# Side-chain recognition between a nanobody and an ArsR family regulator

The target, an ArsR family transcriptional regulator from Comamonadaceae: MEPALSDALAGHDSTGRTSRTSPIPLNVAAGFLQAMASPVRLRVIAALRGQEKNVSQLLAEIPSSQPNMSQHLAMLHKAGIVKRRRQGASMYYSIADGDAGDMCLGVCAQIF

The starting binder, a nanobody (VHH) of 112 residues: EVQLVESGGGLVQAGGSLRLSCVASGIDISKRAMAWYRQPPGNERDWVATIMSQLTFYADSVKGRFTVSRDNAKNTLYLQMNSLEPEDTATYYCWDWRTQIWGQGTLVTVSS

Residues are numbered sequentially along each chain, without an antibody numbering scheme. The site on the target combined a largely nonpolar surface (I24, P25, V28, G31, F32, A100 and M103), an acidic cluster (D97, D99 and D102) and the end of a helix (H77 to G80). The binder's CDR1 and CDR3 faced the acids, CDR2 reached the helix end, and framework and CDR residues shared the nonpolar surface.

All structures and effects on binding described here were computed rather than measured. Each step tested one substitution on the baseline, the best design up to that point.

## 1. A33I

Predicted affinity after A33I, in CDR1, stood far above that of the starting design. Alanine had rested against target D99 and hydrogen-bonded to it through the backbone. Isoleucine preserved both interactions and also reached target M103, suggesting that it filled spare nonpolar space. The binder shifted as well: its S53 met target A79 and its Q54 bonded to target H77, while its W47 left target V28. A33I was carried forward.

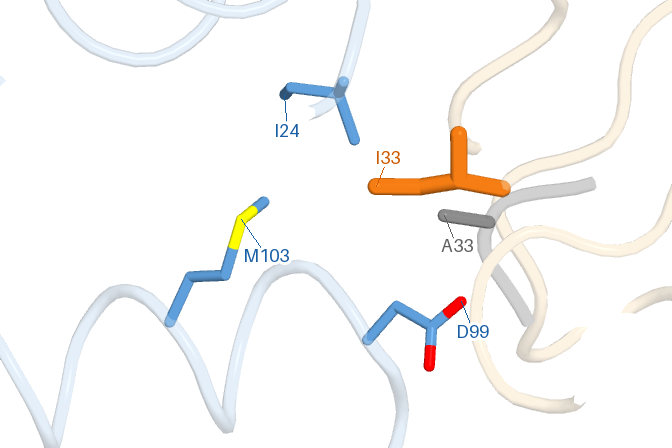
A33I near target I24, D99 and M103, with the old side chain in gray, the new one in orange and target residues in blue. These views use one predicted model apiece and draw its polar contacts as dashes; the text follows the consensus of the predictions, so the two can differ.

## 2. S53G

The computed verdict on S53G, in CDR2, was that it made little difference. Serine had hydrogen-bonded to the backbone of target K78 and G80 and touched A79, whereas glycine only grazed them. In the shifted complex, binder Q54 also lost its bond to target H77. These bonds apparently added little net stability, perhaps because water could replace them. Serine was retained.

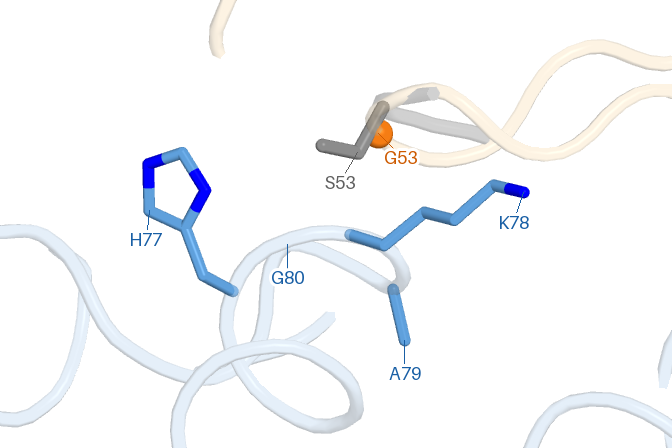
S53G beside target H77, K78, A79 and G80.

## 3. Q54E

With Q54E, in CDR2, predicted binding stayed about where it was. Glutamate gave up glutamine's hydrogen bond to target H77 but still lay against target K78, with the bond between their backbones intact. No salt bridge formed with that lysine despite the new negative charge. The H77 bond seemed dispensable, and the baseline was unchanged.

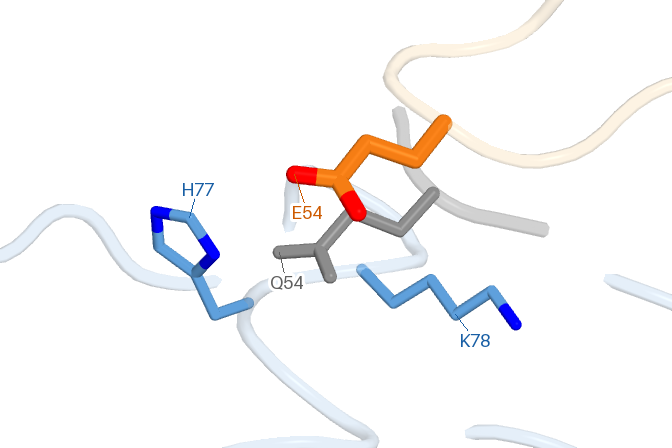
Q54E beside target H77 and K78.

## 4. M52F

Modelled affinity after M52F, in CDR2, fell below that of the baseline. Methionine had contacted target F32 and A100. Phenylalanine added target V28 and M103, and the binder moved, returning its W47 to target V28. More contacts did not mean a better fit, possibly because a rigid ring adapted to this space less well than a flexible chain. Methionine stayed.

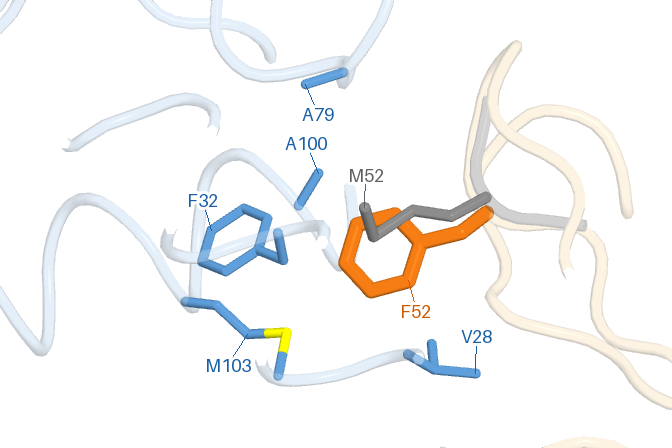
M52F among target V28, F32, A79, A100 and M103.

## 5. I29V

The I29V variant, in CDR1, was predicted to be about as good as the baseline. Neither isoleucine nor the shorter valine made a persistent contact with the target. Although the binder's placement changed, the missing carbon had no evident role in recognition, and the substitution was not adopted.

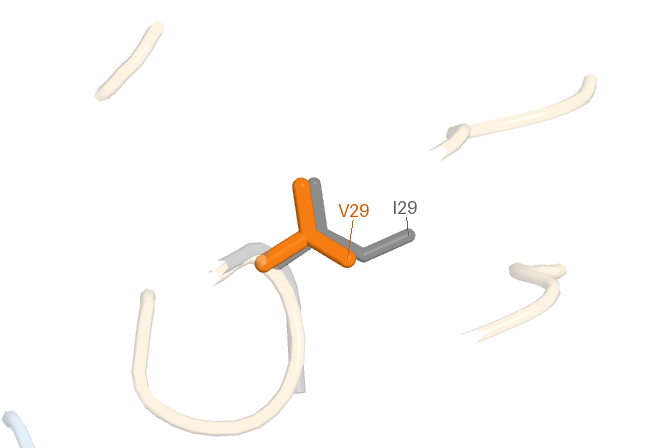
I29V, with no target residue near enough to be drawn.

## 6. R98L

With R98L, in CDR3, predicted binding dropped sharply. Arginine had formed salt bridges with target D99 and D102. Leucine scarcely reached D99, and the binder shifted. The likely cause was the loss of a long, positively charged partner for two carboxylates, which a hydrocarbon side chain could not replace. Arginine was kept.

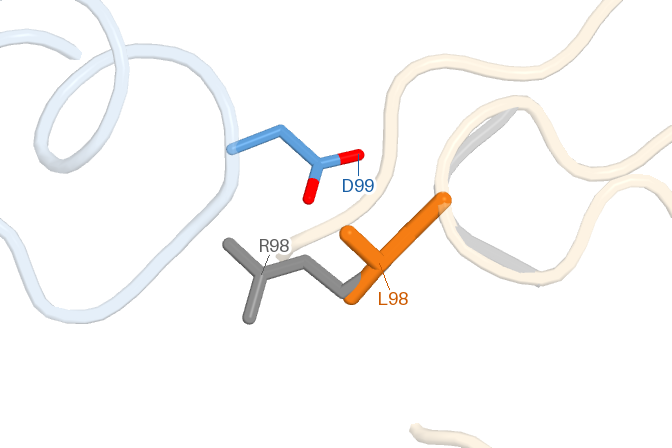
R98L near target D99, with the old binder superimposed on the new pose.

## 7. F57R

Computed affinity after F57R, in CDR2, stood far below that of the baseline. The ring had lain across target N27, V28 and G31. Arginine stayed against N27 and hydrogen-bonded to its backbone and to target Q34, but left V28 and G31 as the binder moved. Glycine leaves a flat patch on a helix, and new polar bonds apparently could not compensate for uncovering this surface. The substitution was discarded.

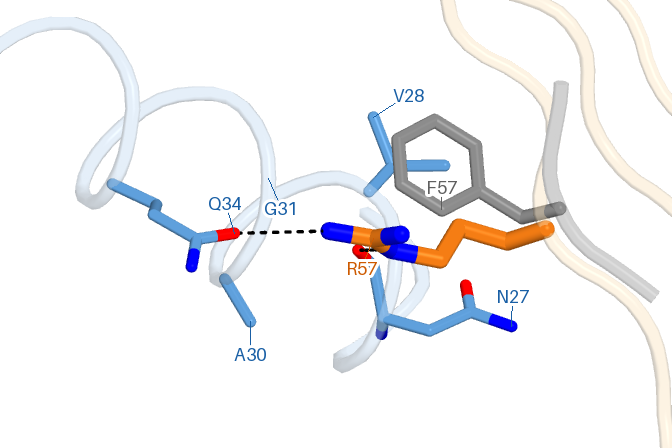
F57R beside target N27, V28, A30, G31 and Q34.

## 8. F57V

The computed verdict on F57V was strongly detrimental. The variant could not be placed reliably on the target, so no contacts could be assigned to valine. A short, branched side chain plausibly failed to span target N27, V28 and G31 as the ring had done. Phenylalanine remained.

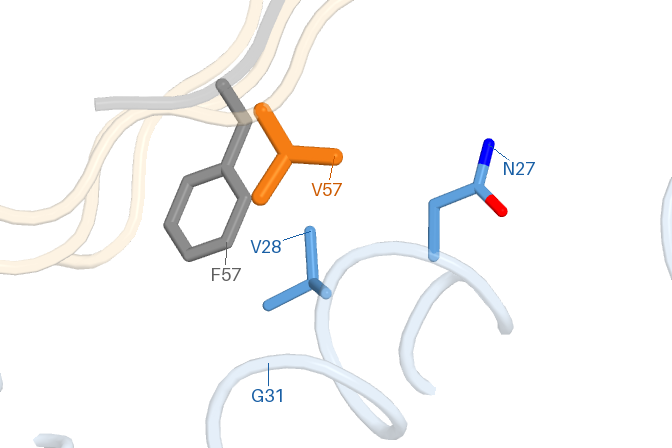
F57V with target N27, V28 and G31.

## 9. T50G

With T50G, in CDR2, predicted binding went up. Threonine had pressed against target V28, which glycine hardly touched. The binder resettled, however, bringing its I33 and M52 onto V28 and its W95 onto target P25. Removing one side chain seemed to let nonpolar neighbours approach the target more closely. T50G joined A33I in the baseline.

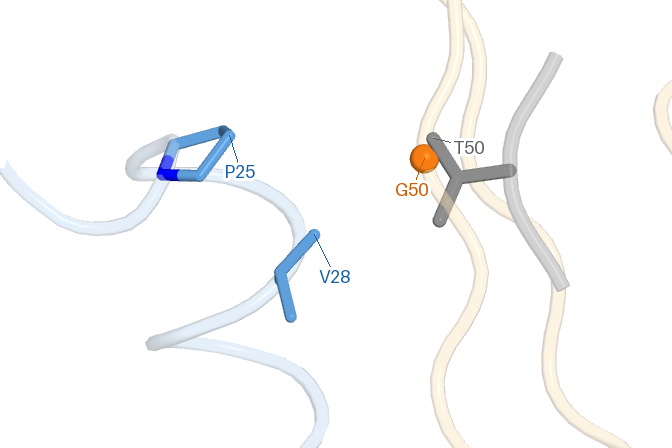
T50G near target P25 and V28.

## 10. I33V

Expected affinity after I33V stood roughly level with that of the new baseline. Valine kept isoleucine's contacts with target I24, V28 and D99, including the backbone hydrogen bond, but no longer reached M103. Binder R45 also came near the like-charged target R20. With glycine at binder position 50, the smaller branched residue appeared sufficient, so the M103 contact was probably not essential. Isoleucine was retained.

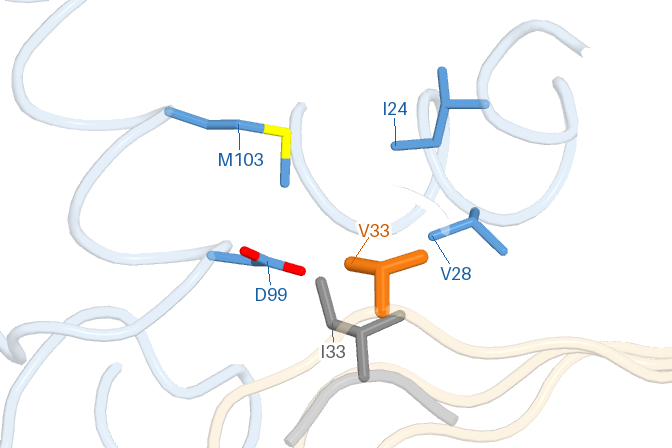
I33V among target I24, V28, D99 and M103.

## 11. M52F

Tested again, now alongside T50G, M52F was predicted to be strongly detrimental. Phenylalanine touched the same target residues as methionine (V28, F32 and A100), but the binder shifted and its I33 lost target V28 and M103. The ring may have obstructed the closer fit that T50G allowed, which would account for a larger penalty than in step 4. The baseline stood.

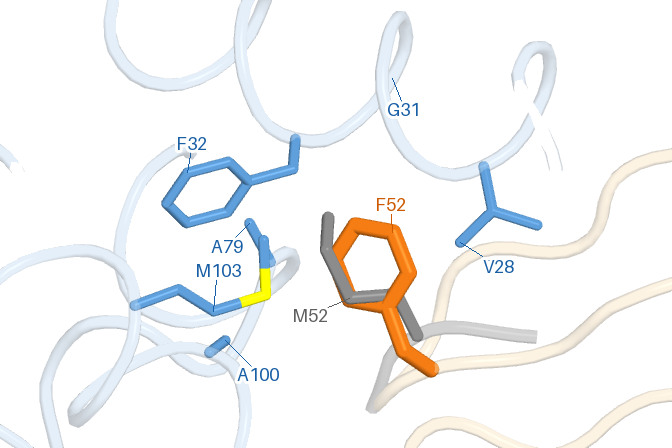
M52F among target V28, G31, F32, A79, A100 and M103.

## 12. F57L

With F57L, modelled binding fell steeply. Leucine preserved the contacts with target N27 and V28 but missed G31, and in the altered pose binder S53 lost its bond to target G80. Taken with the arginine and valine results, this suggested that hydrophobicity alone was insufficient and that the helix favored a broad, flat ring. Phenylalanine was kept.

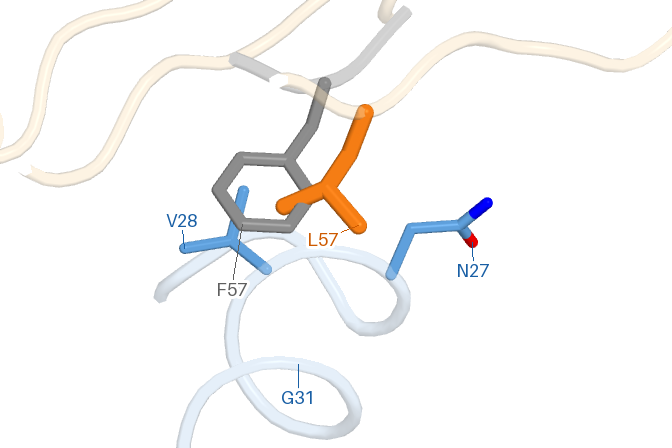
F57L beside target N27, V28 and G31.

## 13. Q100E

Predicted affinity after Q100E, in CDR3, was about equal to that of the baseline. Glutamine had touched target T21 and bonded to the backbone of S22. Glutamate kept that bond and added hydrogen bonds to T21 and a salt bridge with target R20. Binder W97 also engaged R20, while binder I33 lost target I24. The cost of desolvating charges or ordering this target loop may have offset the gains. Glutamine stayed.

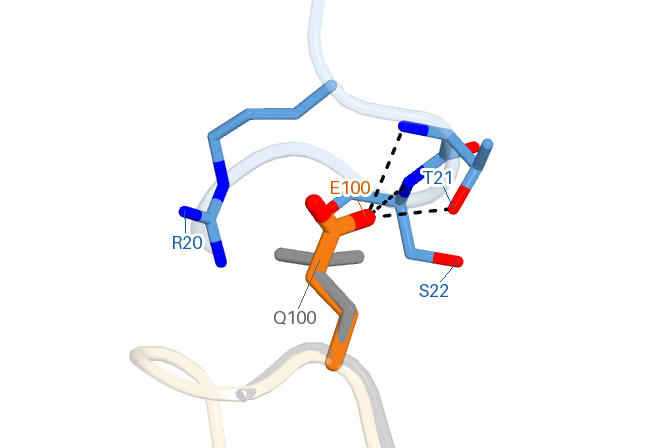
Q100E beside target R20, T21 and S22.

## 14. I101Q

The I101Q variant, in CDR3, was computed to be inconsequential. Neither residue held a lasting contact with the target, which probably explained why a polar amide could stand in for a nonpolar side chain. The substitution was not carried forward.

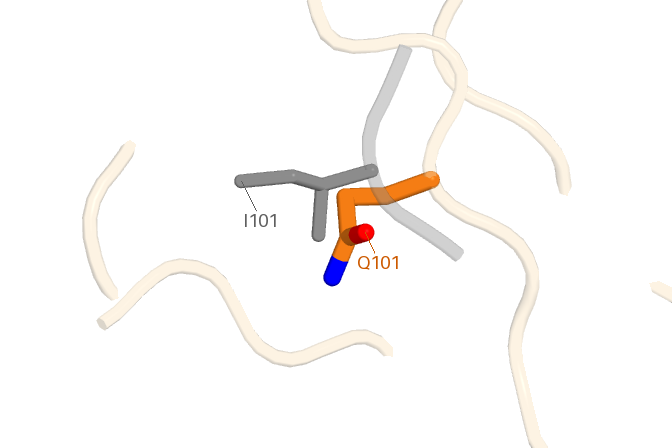
I101Q, with no target residue within drawing distance.

## 15. Q54N

With Q54N, predicted binding went down markedly. Asparagine kept the packing and backbone bond with target K78 but lost the bond to H77. Elsewhere, binder I33 left target V28 and binder S53 lost its bond to target G80. The contacts did not fully explain the penalty, since the H77 and G80 bonds had been lost harmlessly on the earlier baseline. Length may have mattered, as glutamate matches glutamine's reach and asparagine is a carbon shorter. Glutamine was retained.

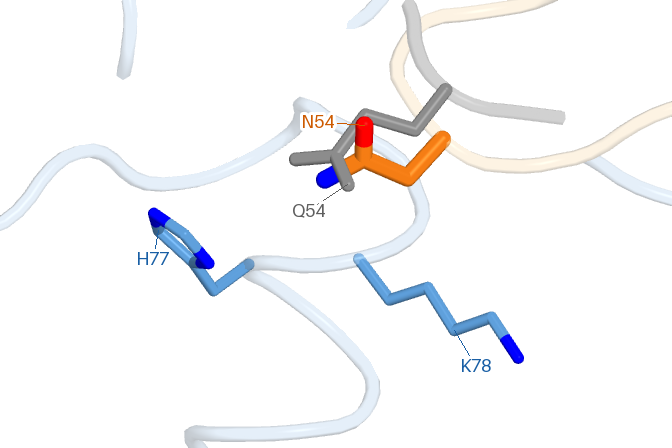
Q54N beside target H77 and K78.

## 16. S53Y

Modelled affinity after S53Y stood close to that of the baseline. Tyrosine exchanged serine's hydrogen bonds to the target backbone for packing along target H77 to G80. Since glycine had also been tolerated, this position appeared to place little demand on side-chain size. The baseline kept serine.

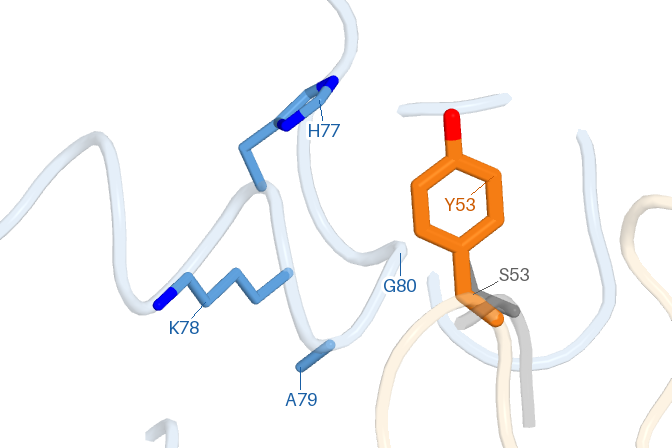
S53Y alongside target H77, K78, A79 and G80.

## 17. M52Q

The predicted verdict on M52Q was strongly unfavorable. Glutamine still touched target A100 and gained a bond to the backbone of A79, but lost methionine's packing against V28 and F32. The salt bridge from binder K31 to target D97 and the bond from binder S53 to target G80 also disappeared. An amide, although similar in length, probably suited this nonpolar surface poorly. Methionine remained.

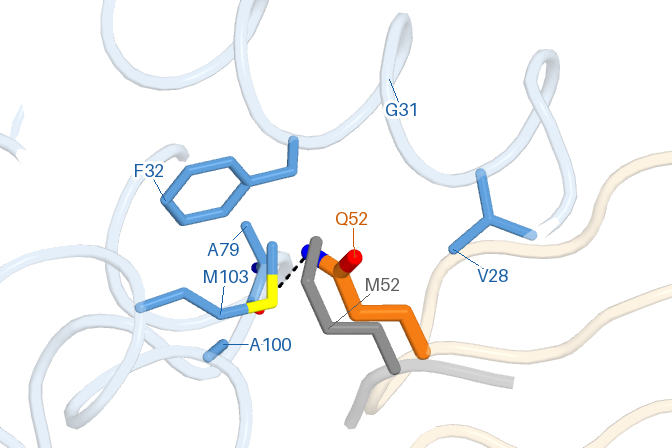
M52Q among target V28, G31, F32, A79, A100 and M103.

## 18. R32T

With R32T, in CDR1, expected binding went down. Both residues made only glancing contact with target D99, so direct contacts did not explain the result. Arginine may have offered longer-range attraction to the acidic cluster or supported the shape of its own loop. The substitution was rejected.

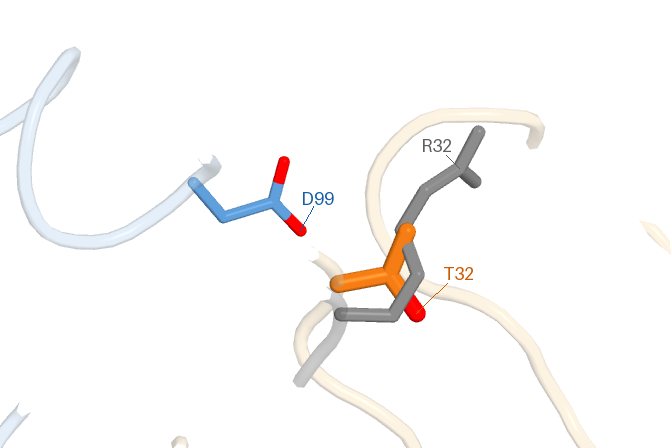
R32T near target D99.

## The final design and what the target favors

The best design carried A33I and T50G and was predicted to bind far better than the starting nanobody, with a confidently modelled interface.

Its sequence: EVQLVESGGGLVQAGGSLRLSCVASGIDISKRIMAWYRQPPGNERDWVAGIMSQLTFYADSVKGRFTVSRDNAKNTLYLQMNSLEPEDTATYYCWDWRTQIWGQGTLVTVSS

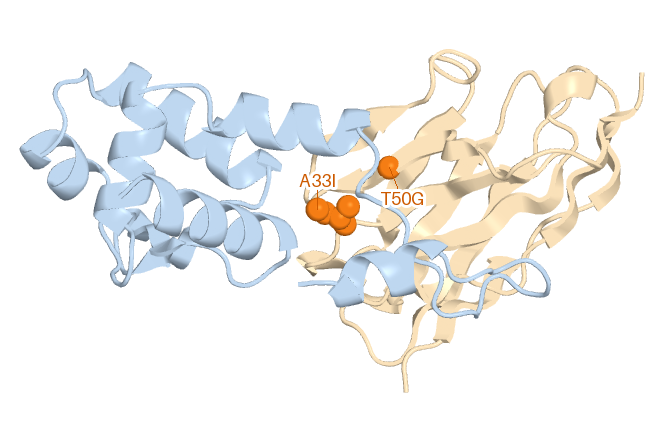
The whole final complex, with the target in pale blue, the binder in pale orange and the substitutions A33I and T50G as orange spheres.

The predictions favored a closely fitted nonpolar core around target V28. On the binder, this meant a branched hydrophobic residue at 33 (isoleucine, or valine alongside G50), glycine in place of threonine at 50, flexible methionine at 52 and a phenylalanine ring at 57 to cover target G31. Toward the acidic cluster, they favored keeping binder R98, paired with target D99 and D102, and less strongly binder R32. At binder position 54, glutamine and glutamate served about equally.

Binder positions 29, 53, 100 and 101 tolerated the substitutions tried without benefiting from them. Binder K31, W47, L55, W95 and W97 also lined the interface but were never varied, so their requirements remained unknown.

The changes to avoid, by these predictions, were phenylalanine or glutamine at 52, arginine or a smaller aliphatic residue at 57, asparagine at 54, and loss of the arginine at 98 or 32. Extra polar bonds at the edge of the site brought no computed advantage, whereas both gains accompanied a better apparent fit to the nonpolar surface.